Q: The target is an Imm50 family immunity protein from Vibrio parahaemolyticus.

Target sequence: MRSLSINIINHELLMKAYGKWPSFHDAEVLSIGLSRQVGSELSSDARVVVNCFTTKTVNEGTVDFETVLDKNYAITFLFRGISNLYIDGFNHQNVIDDIEIDRQGEIFKVVFVSIFGVSSSFTCREIEVVSVRPMSDIQA

Starting minibinder: MAELIGLNPEQSEELARELERHGIDPDAVLDEDYFIEISKDEDGNSLLVRVERDGELVAEFTIEV

In silico complex, binder last:
């Protein structure tokens, strides 16, 4: 998965925010949006907003040791040219174990690996990181 | 069409009724340039549905989980 970052449009937004391609373990899917266009060869697109966070420890080696949120962003992905779309189980809370992305030629195979709530898989021709915003901007 | 966004049959029927109430043909939303988005509503017992066309919000409503 690490080598795929150079083939994802604007992947540098994630590198800037997290320092690396994040793991997405315990990430939350906040929304899924779908578009269809009549007669288009690229007949559907998906916009998915994912809350992905990291943690850090403070006061290590003391009785005040604790884990706190560190990098906590909402990531908007746009997946273009979707085929073989499967989505199930969207609920009021949707937690994933990973976003698996595999490239085979000009096609990406994408799996949102569910912990609970939404589960999804599809192929698409293009993946873009549209934005990375602090969760404080979303919640305010 | 609701099966495309992971809704069960009861939720799918509710979605269709709400689309019709907003002047949107449920069958046409798949064939036209609509953007339909589902997210968690604030109260936690419903899903927020937003529908846009040409980048403009044309419907917003909730359906039961």
């Amino acid at each position: 998965m690490r080598s795929l970052s150079i083939n994802i449009i604007n992947h540098e937004l994630l590198m800037k925010a997290y320092g690396k391609w994040p793991s997405f373990h315990d990430a939350e899917v906040l929304s899924i949006g779908l578009s269809r266009q009549v007669g288009s060869e690229l007949s559907s697109d998906a916009r998915v907003v994912v809350n992905c966070f990291t943690t850090k420890t403070v006061n290590e080696g003391t009785v005040d040791f604790e884990t706190v949120l560190d990098k906590n962003y909402a990531i908007t992905f746009l997946f273009r040219g979707i085929s073989n779309l499967y989505i199930d189980g969207f609920n009021h809370q949707n937690v994933i174990d990973d976003i698996e992305i595999d490239r085979q030629g000009e096609i990406f195979k994408v799996v949102f690996v569910s912990i609970f709530g939404v589960s999804s898989s599809f192929t698409c021709r293009e993946i873009e990181v549209v934005s990375v915003r602090p969760m404080s901007d979303i919640q305010a | 069409m609701a099966e495309l966004i992971g809704l069960n049959p009861e939720q799918s029927e509710e979605l269709a009724r709400e689309l019709e109430r907003h002047g949107i043909d449920p069958d046409a939303v798949l064939d036209e340039d609509y953007f339909i988005e589902i997210s968690k509503d604030e109260d936690g017992n419903s899903l927020l549905v937003r529908v846009e066309r040409d980048g403009e919000l044309v419907a917003e409503f909730t359906i039961e989980v």

A: All structures and outcomes here are computed rather than measured, with each effect drawn from comparing scores of predicted interfaces.

Q: What does D31A/S46R do? Neither binder residue, loop D31 or second-strand S46, steadily touches the target.

A: Predicted affinity rises, and this variant becomes the current lead. A31 grazes target R36, R46 finds no lasting partner, and binder G6 gains a backbone hydrogen bond with target F90. That bond may help, but neither replacement can be credited alone.

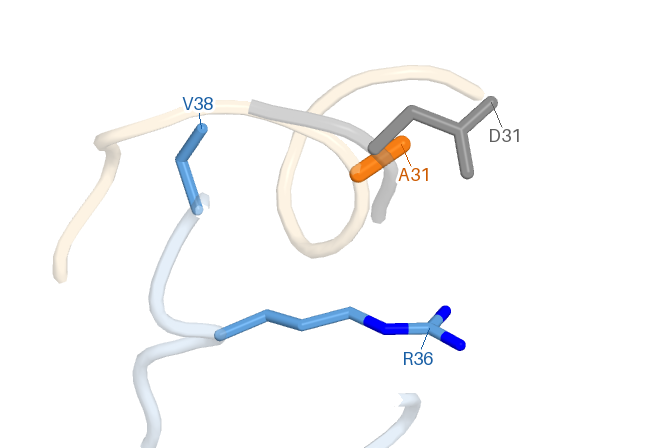
D31A is shown with the old side chain gray, the new one orange, and target R36 and V38 blue. These views use one predicted model apiece and draw its polar contacts as dashes; the text goes by what most predictions agree on, which may be fewer bonds.

Q: And E32P/I36V? Binder loop residue E32 brushes target R36, while first-strand I36 shares a backbone hydrogen bond with target L34.

A: It is inferior by the score, so the current lead stays. P32 rests against target V38 and V36 keeps the backbone bond. These contacts do not explain the decline.

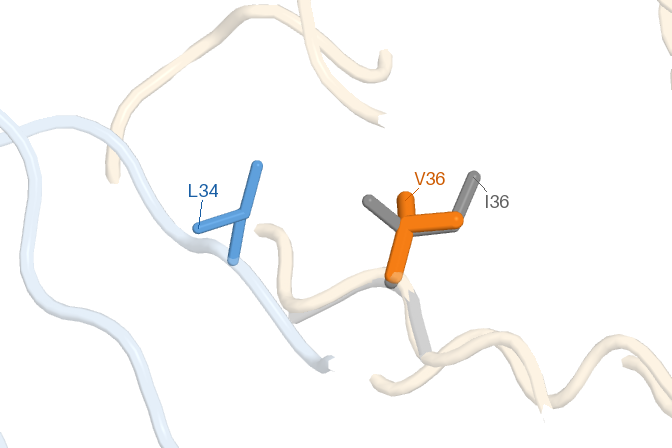
I36V is shown beside target L34.

Q: What about I5F/I36V? Binder loop residue I5 lies against target I32 and L34, and I36 has that same backbone bond.

A: The predicted effect is positive, and both replacements carry forward. F5 keeps both contacts and bonds to the target F90 backbone in place of binder G6, while V36 preserves the strand pairing. The larger ring may fill this hydrophobic patch better, though it is not tested alone.

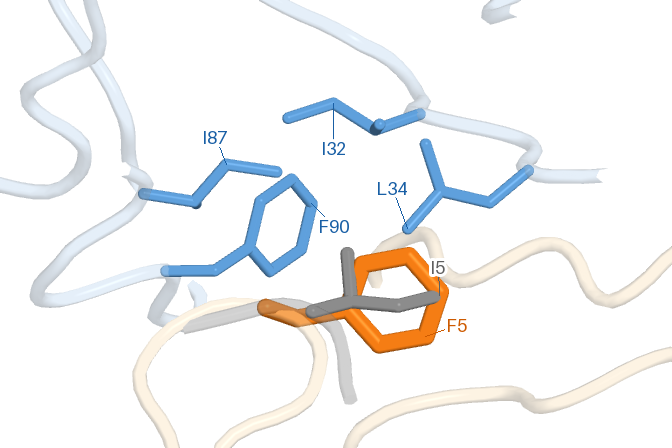
I5F appears with target I32, L34, I87 and F90.

Q: How does F5I/F35Y fare? Binder F5 has the contacts just described, and first-strand F35 covers target G33, L34, S35 and R47.

A: Predicted affinity falls, and the variant is dropped. I5 retains only target L34, whereas Y35 covers the same residues as before. The backbone of binder L30 gains a hydrogen bond to target R36. Reduced packing at position 5 is a plausible cause, although the added hydroxyl could also cost something.

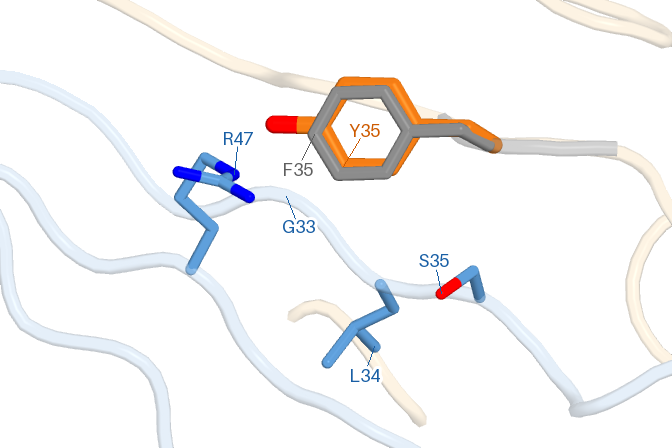
F35Y appears with target G33, L34, S35 and R47.

Q: What happens with L4Y/Y34F? In the binder's loops, L4 skims target L34, and Y34 skims target L34, S35 and R36.

A: The pair is predicted to weaken binding and is not kept. Y4 has no stable contact, while F34 retains the light ones. Binder L30 again bonds to target R36, but binder F5 and G6 lose backbone bonds with target F90 and G89, respectively, suggesting that their loop shifts.

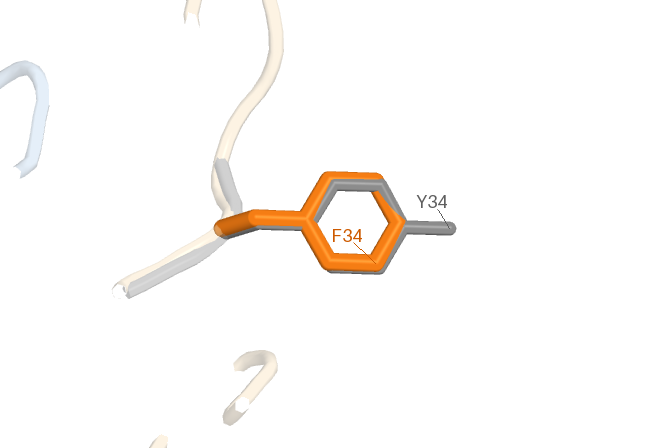
Y34F is shown with no target residue near enough to draw.

Q: And F35M/K40R? Binder F35 covers its patch around target G33, while loop residue K40 forms a salt bridge with target E28 and leans on target H92.

A: The predicted effect is negative, leaving the current lead in place. R40 keeps both partners, but M35 reaches only target G33 and S35. A flexible chain probably covers the surface over a glycine less well than a flat ring.

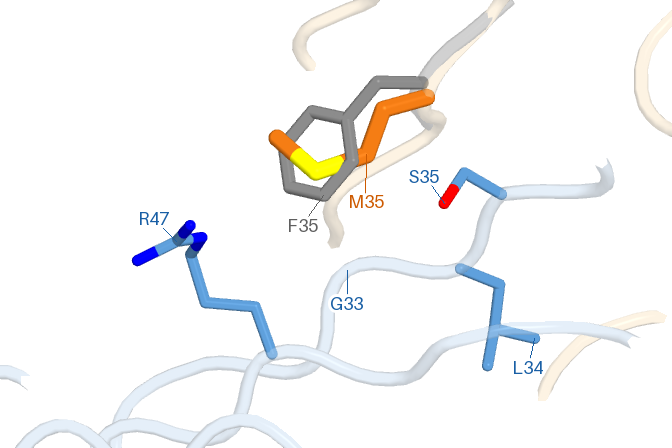
F35M is drawn with target G33, L34, S35 and R47.

Q: What of F35Y/I38P? Alongside F35 and its patch, this changes binder I38, which bonds to the target I32 backbone and touches target F90.

A: Predicted affinity falls sharply, and the variant is discarded. No reliable bound arrangement emerges. Proline lacks the amide hydrogen used in strand pairing, so it likely disrupts the binder's first strand, though Y35 may contribute.

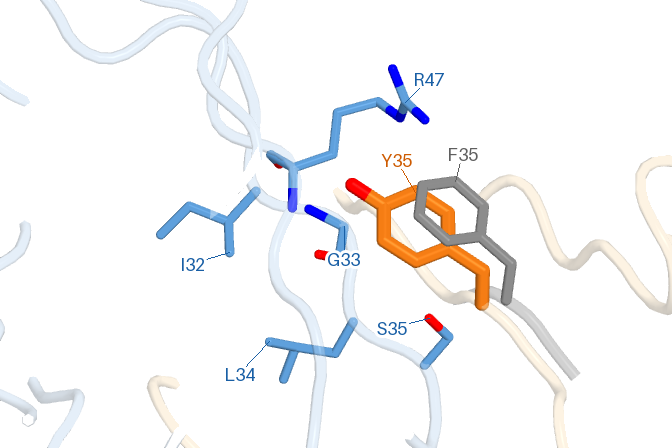
F35Y is overlaid on the earlier pose, with target I32, G33, L34, S35 and R47.

Q: What does S39A/G44E do? Binder S39, in the first strand, meets target S31, and loop residue G44 just reaches target H92.

A: It is superior by the score and becomes the current lead. A39 still meets target S31, and E44 settles against target H92. Binder K40 gains a backbone bond with target L30, and the binder D41 backbone bonds to target H92. Binder F5 loses its bond with target F90, and binder V65 leaves target H92. Longer strand pairing and a better-seated loop may outweigh those losses, with either replacement potentially responsible.

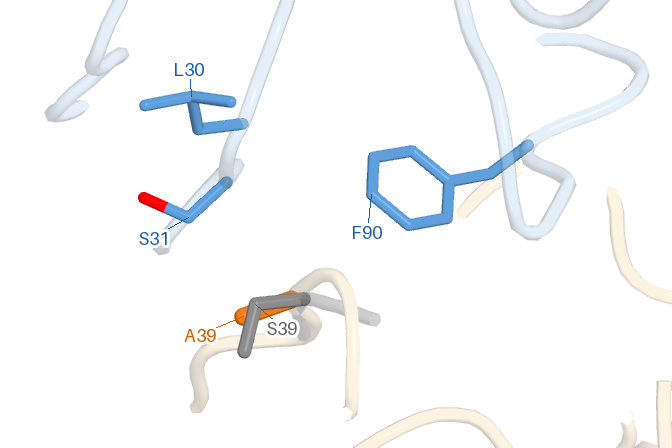
S39A is shown with target L30, S31 and F90.

Q: How about F35S/E52D? Binder F35 spans target G33 to S35 and R47, while second-strand E52 has no regular target partner.

A: The predicted effect is strongly negative, so neither is adopted. The binder cannot be placed with confidence. Losing the ring's broad surface seems the likelier cause, since E52 lies outside the interface.

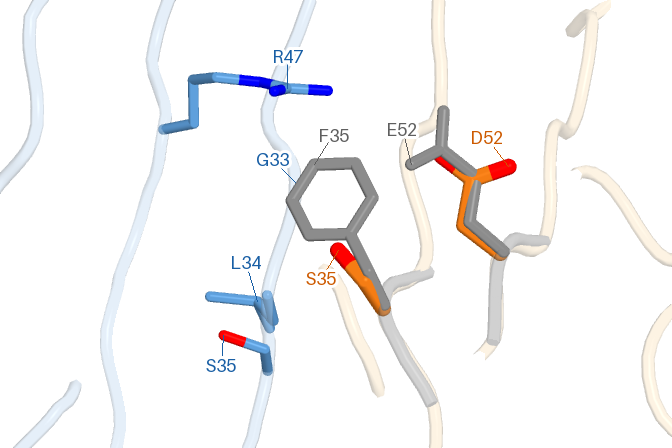
F35S/E52D is laid onto the earlier pose, with target G33, L34, S35 and R47.

Q: And E37D/E44L? Binder E37, in the first strand, hydrogen-bonds to target S31 and lies against it and target G33. Binder E44 rests on target H92.

A: This variant is far inferior by the score and is set aside. Its position on the target is uncertain. Aspartate may be too short to reach the serine, or leucine may suit the loop poorly.

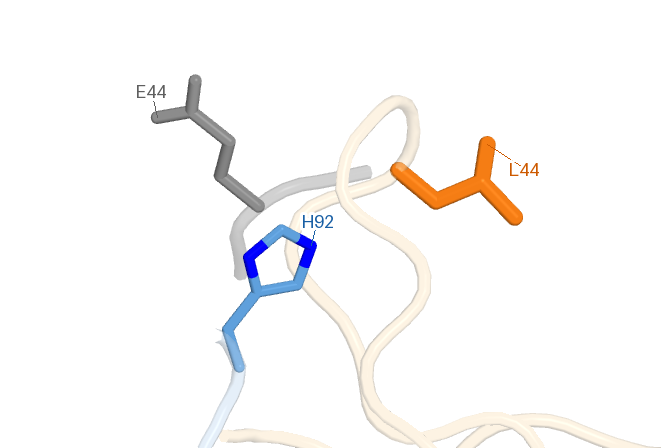
E44L is overlaid on the earlier pose beside target H92.

Q: What comes of F35Q/L47Y? Binder F35 sits over the target G33 patch, and second-strand L47 touches target F90, N91 and H92.

A: It is predicted to weaken binding greatly, and the current lead stands. With no dependable complex to inspect, the reasons are tentative: glutamine gives up aromatic packing, and tyrosine may crowd the target loop.

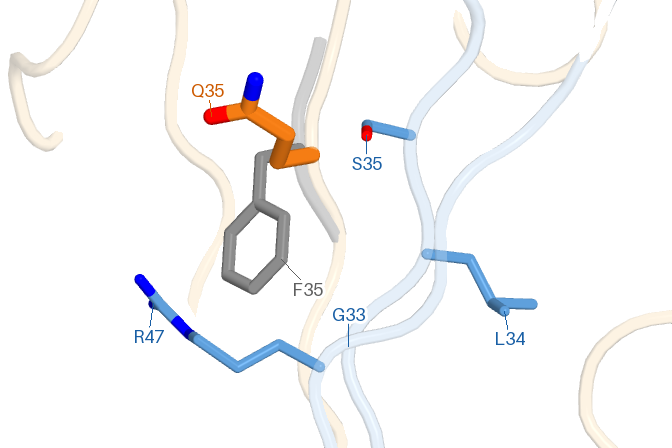
F35Q is placed on the earlier pose, with target G33, L34, S35 and R47.

Q: What about E37Y/K40H? Binder E37 engages target S31 and G33, while K40 engages target E28, L30 and H92.

A: Predicted affinity falls steeply, so both are left behind. No convincing docking is found. Tyrosine may not fit where glutamate bonds, and the shorter, mostly neutral histidine would probably sacrifice the salt bridge.

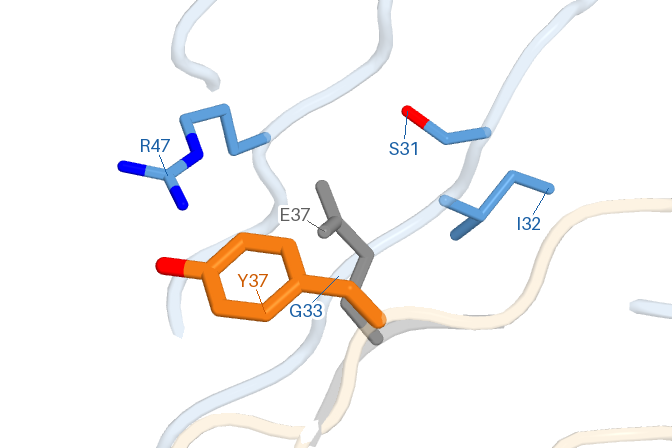
E37Y is overlaid on the earlier pose, with target S31, I32, G33 and R47.

Q: And K40R/E44G? Both binder residues touch target H92, and K40 also bonds with target E28 and L30.

A: It is inferior by the score and is not retained. R40 keeps the salt bridge and histidine contact but loses the backbone bond with target L30. G44 only grazes target H92, and binder D41 loses its bond there. Binder F5 regains its bond with target F90, and binder V65 returns to target H92. This reverses the contact changes seen with S39A/G44E, suggesting that E44 helps seat the loop.

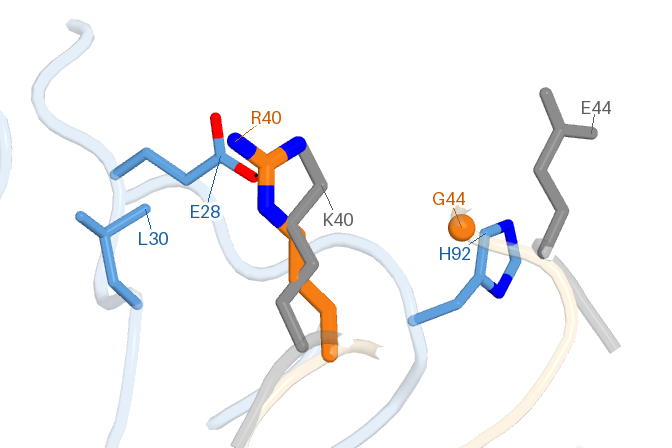
K40R/E44G appears with target E28, L30 and H92.

Q: How does E37P/E44F compare? Binder E37 contacts target S31 and G33, and E44 contacts target H92.

A: The predicted effect is large and negative, and the current lead holds. The binding arrangement is unresolved. Proline removes the hydrogen-bonding side chain and could distort the strand, but its effect cannot be separated from that of F44.

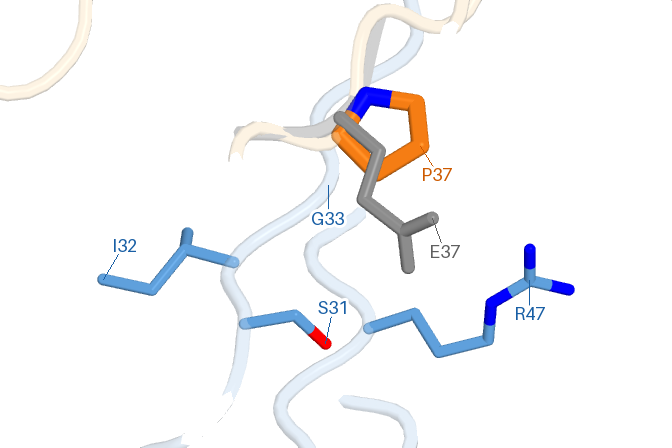
E37P is laid onto the earlier pose, with target S31, I32, G33 and R47.

Q: What does F5I/K40R give? Binder F5 lies against target I32 and L34, while K40 meets target E28, L30 and H92.

A: Predicted affinity falls, and neither replacement stays. I5 again loses target I32. R40 keeps all of lysine's interactions and adds packing against target L30, which points toward position 5 as the cause, without clearing arginine.

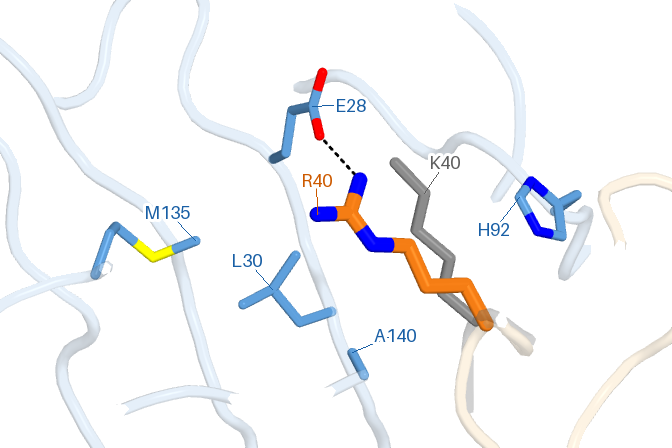
K40R is drawn with target E28, L30, H92, M135 and A140.

Q: And F5L/A39L? Binder F5 touches target I32 and L34, and A39 sits against target S31.

A: This pair is far inferior by the score and is dropped. There is no trustworthy placement. Leucine might be too bulky at position 39 while filling less space at position 5.

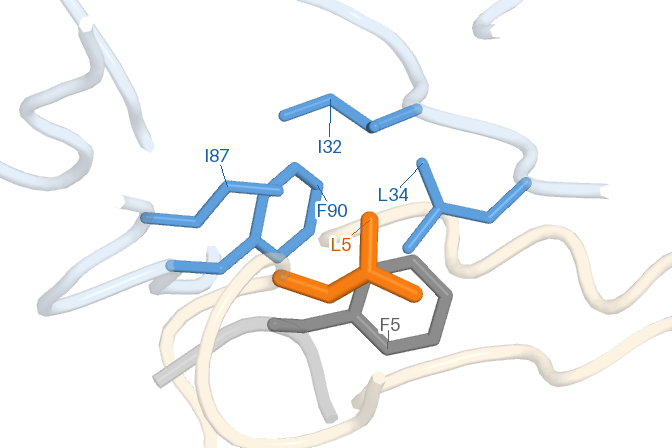
F5L is overlaid on the earlier pose, with target I32, L34, I87 and F90.

Q: What about D33E/L47E? Binder loop residue D33 brushes target R36 and V38, while L47 nestles against target F90, N91 and H92.

A: It is predicted to weaken binding severely, so the current lead remains. The modelled complex is unreliable, but placing a charge against the target F90 ring is plausibly more costly than lengthening a peripheral acid.

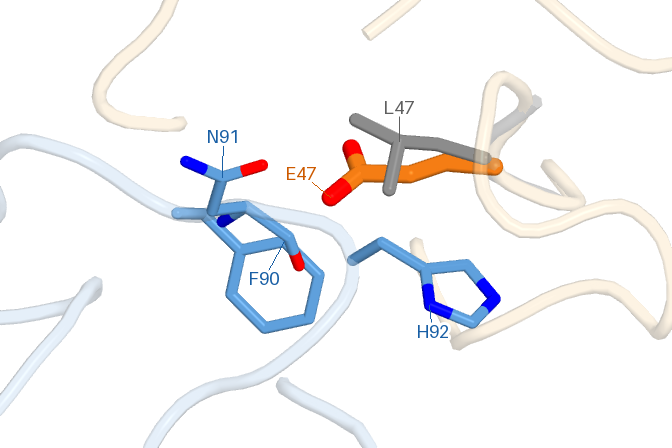
L47E is placed on the earlier pose, with target F90, N91 and H92.

Q: How does F5E/E44M do? Binder F5 covers target I32 and L34, and E44 leans on target H92.

A: Predicted affinity falls a long way, and the variant is rejected. No clear binding mode appears. Glutamate is probably a poor match for that hydrophobic patch, while methionine's share is unknown.

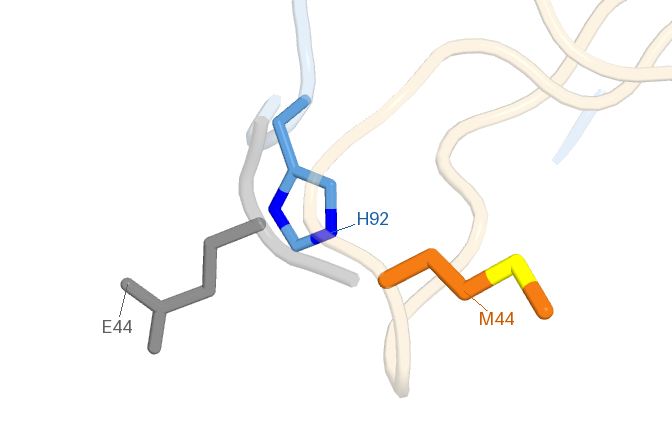
E44M is laid onto the earlier pose beside target H92.

Q: And L4P/L30F? In the binder's loops, L4 now has no consistent target contact, and L30 lightly touches target R36.

A: The pair is predicted to strengthen binding and becomes the current lead. P4 rests against target L34, while F30 still only grazes target R36. Proline may add packing and steady the loop beside binder F5, though neither replacement is tested separately.

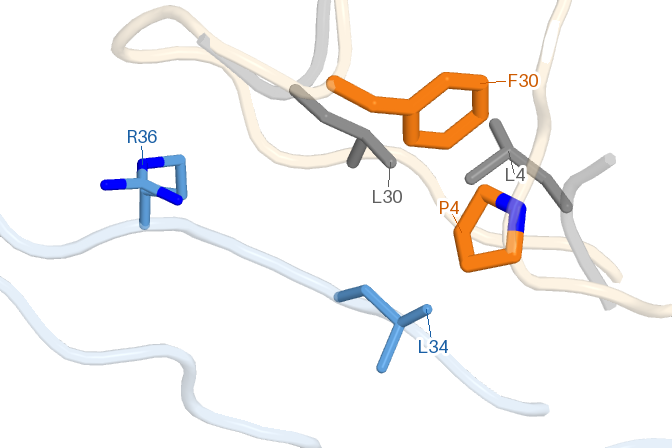
L4P/L30F is shown with target L34 and R36.

Q: Which design is best overall?

A: The L4P/L30F variant, which is far superior to the start by the score and has a confidently predicted interface. Altogether it carries L4P/I5F/L30F/D31A/I36V/S39A/G44E/S46R.

Its sequence: MAEPFGLNPEQSEELARELERHGIDPDAVFAEDYFVEIAKDEDENRLLVRVERDGELVAEFTIEV

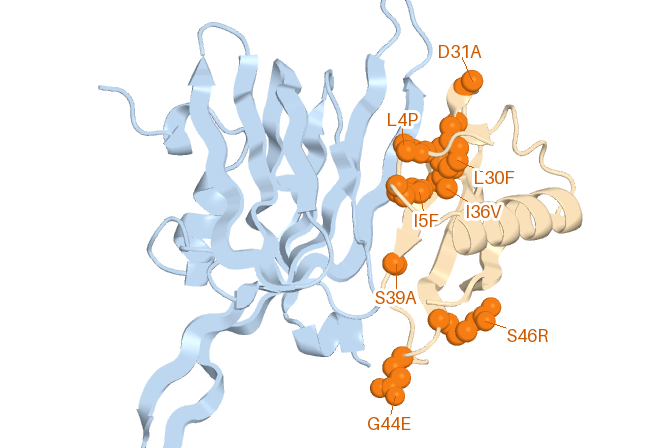
The whole final complex shows the target in pale blue, the binder in pale orange, and side chains differing from the start as orange spheres.

Q: What does this target want from a binder?

A: The predictions favor strand pairing, with the backbones of binder V36, I38 and K40 bonded to target L34, I32 and L30. Along that stretch, they favor phenylalanine at 35 over target G33, glutamate at 37 reaching target S31, a small residue at 39, and lysine at 40 opposite target E28.

Around the strand, they favor hydrophobic packing: binder P4 and F5 on the target I32 and L34 patch, and binder I38 and L47 on target F90. Binder E44 and the D41 backbone engage target H92.

Because replacements come in pairs, individual preferences remain inferences. Still, the predictions argue against proline at binder positions 37 or 38, losing the rings at 5 or 35, acids at 5 or 47, and added bulk at 37, 39 or 47.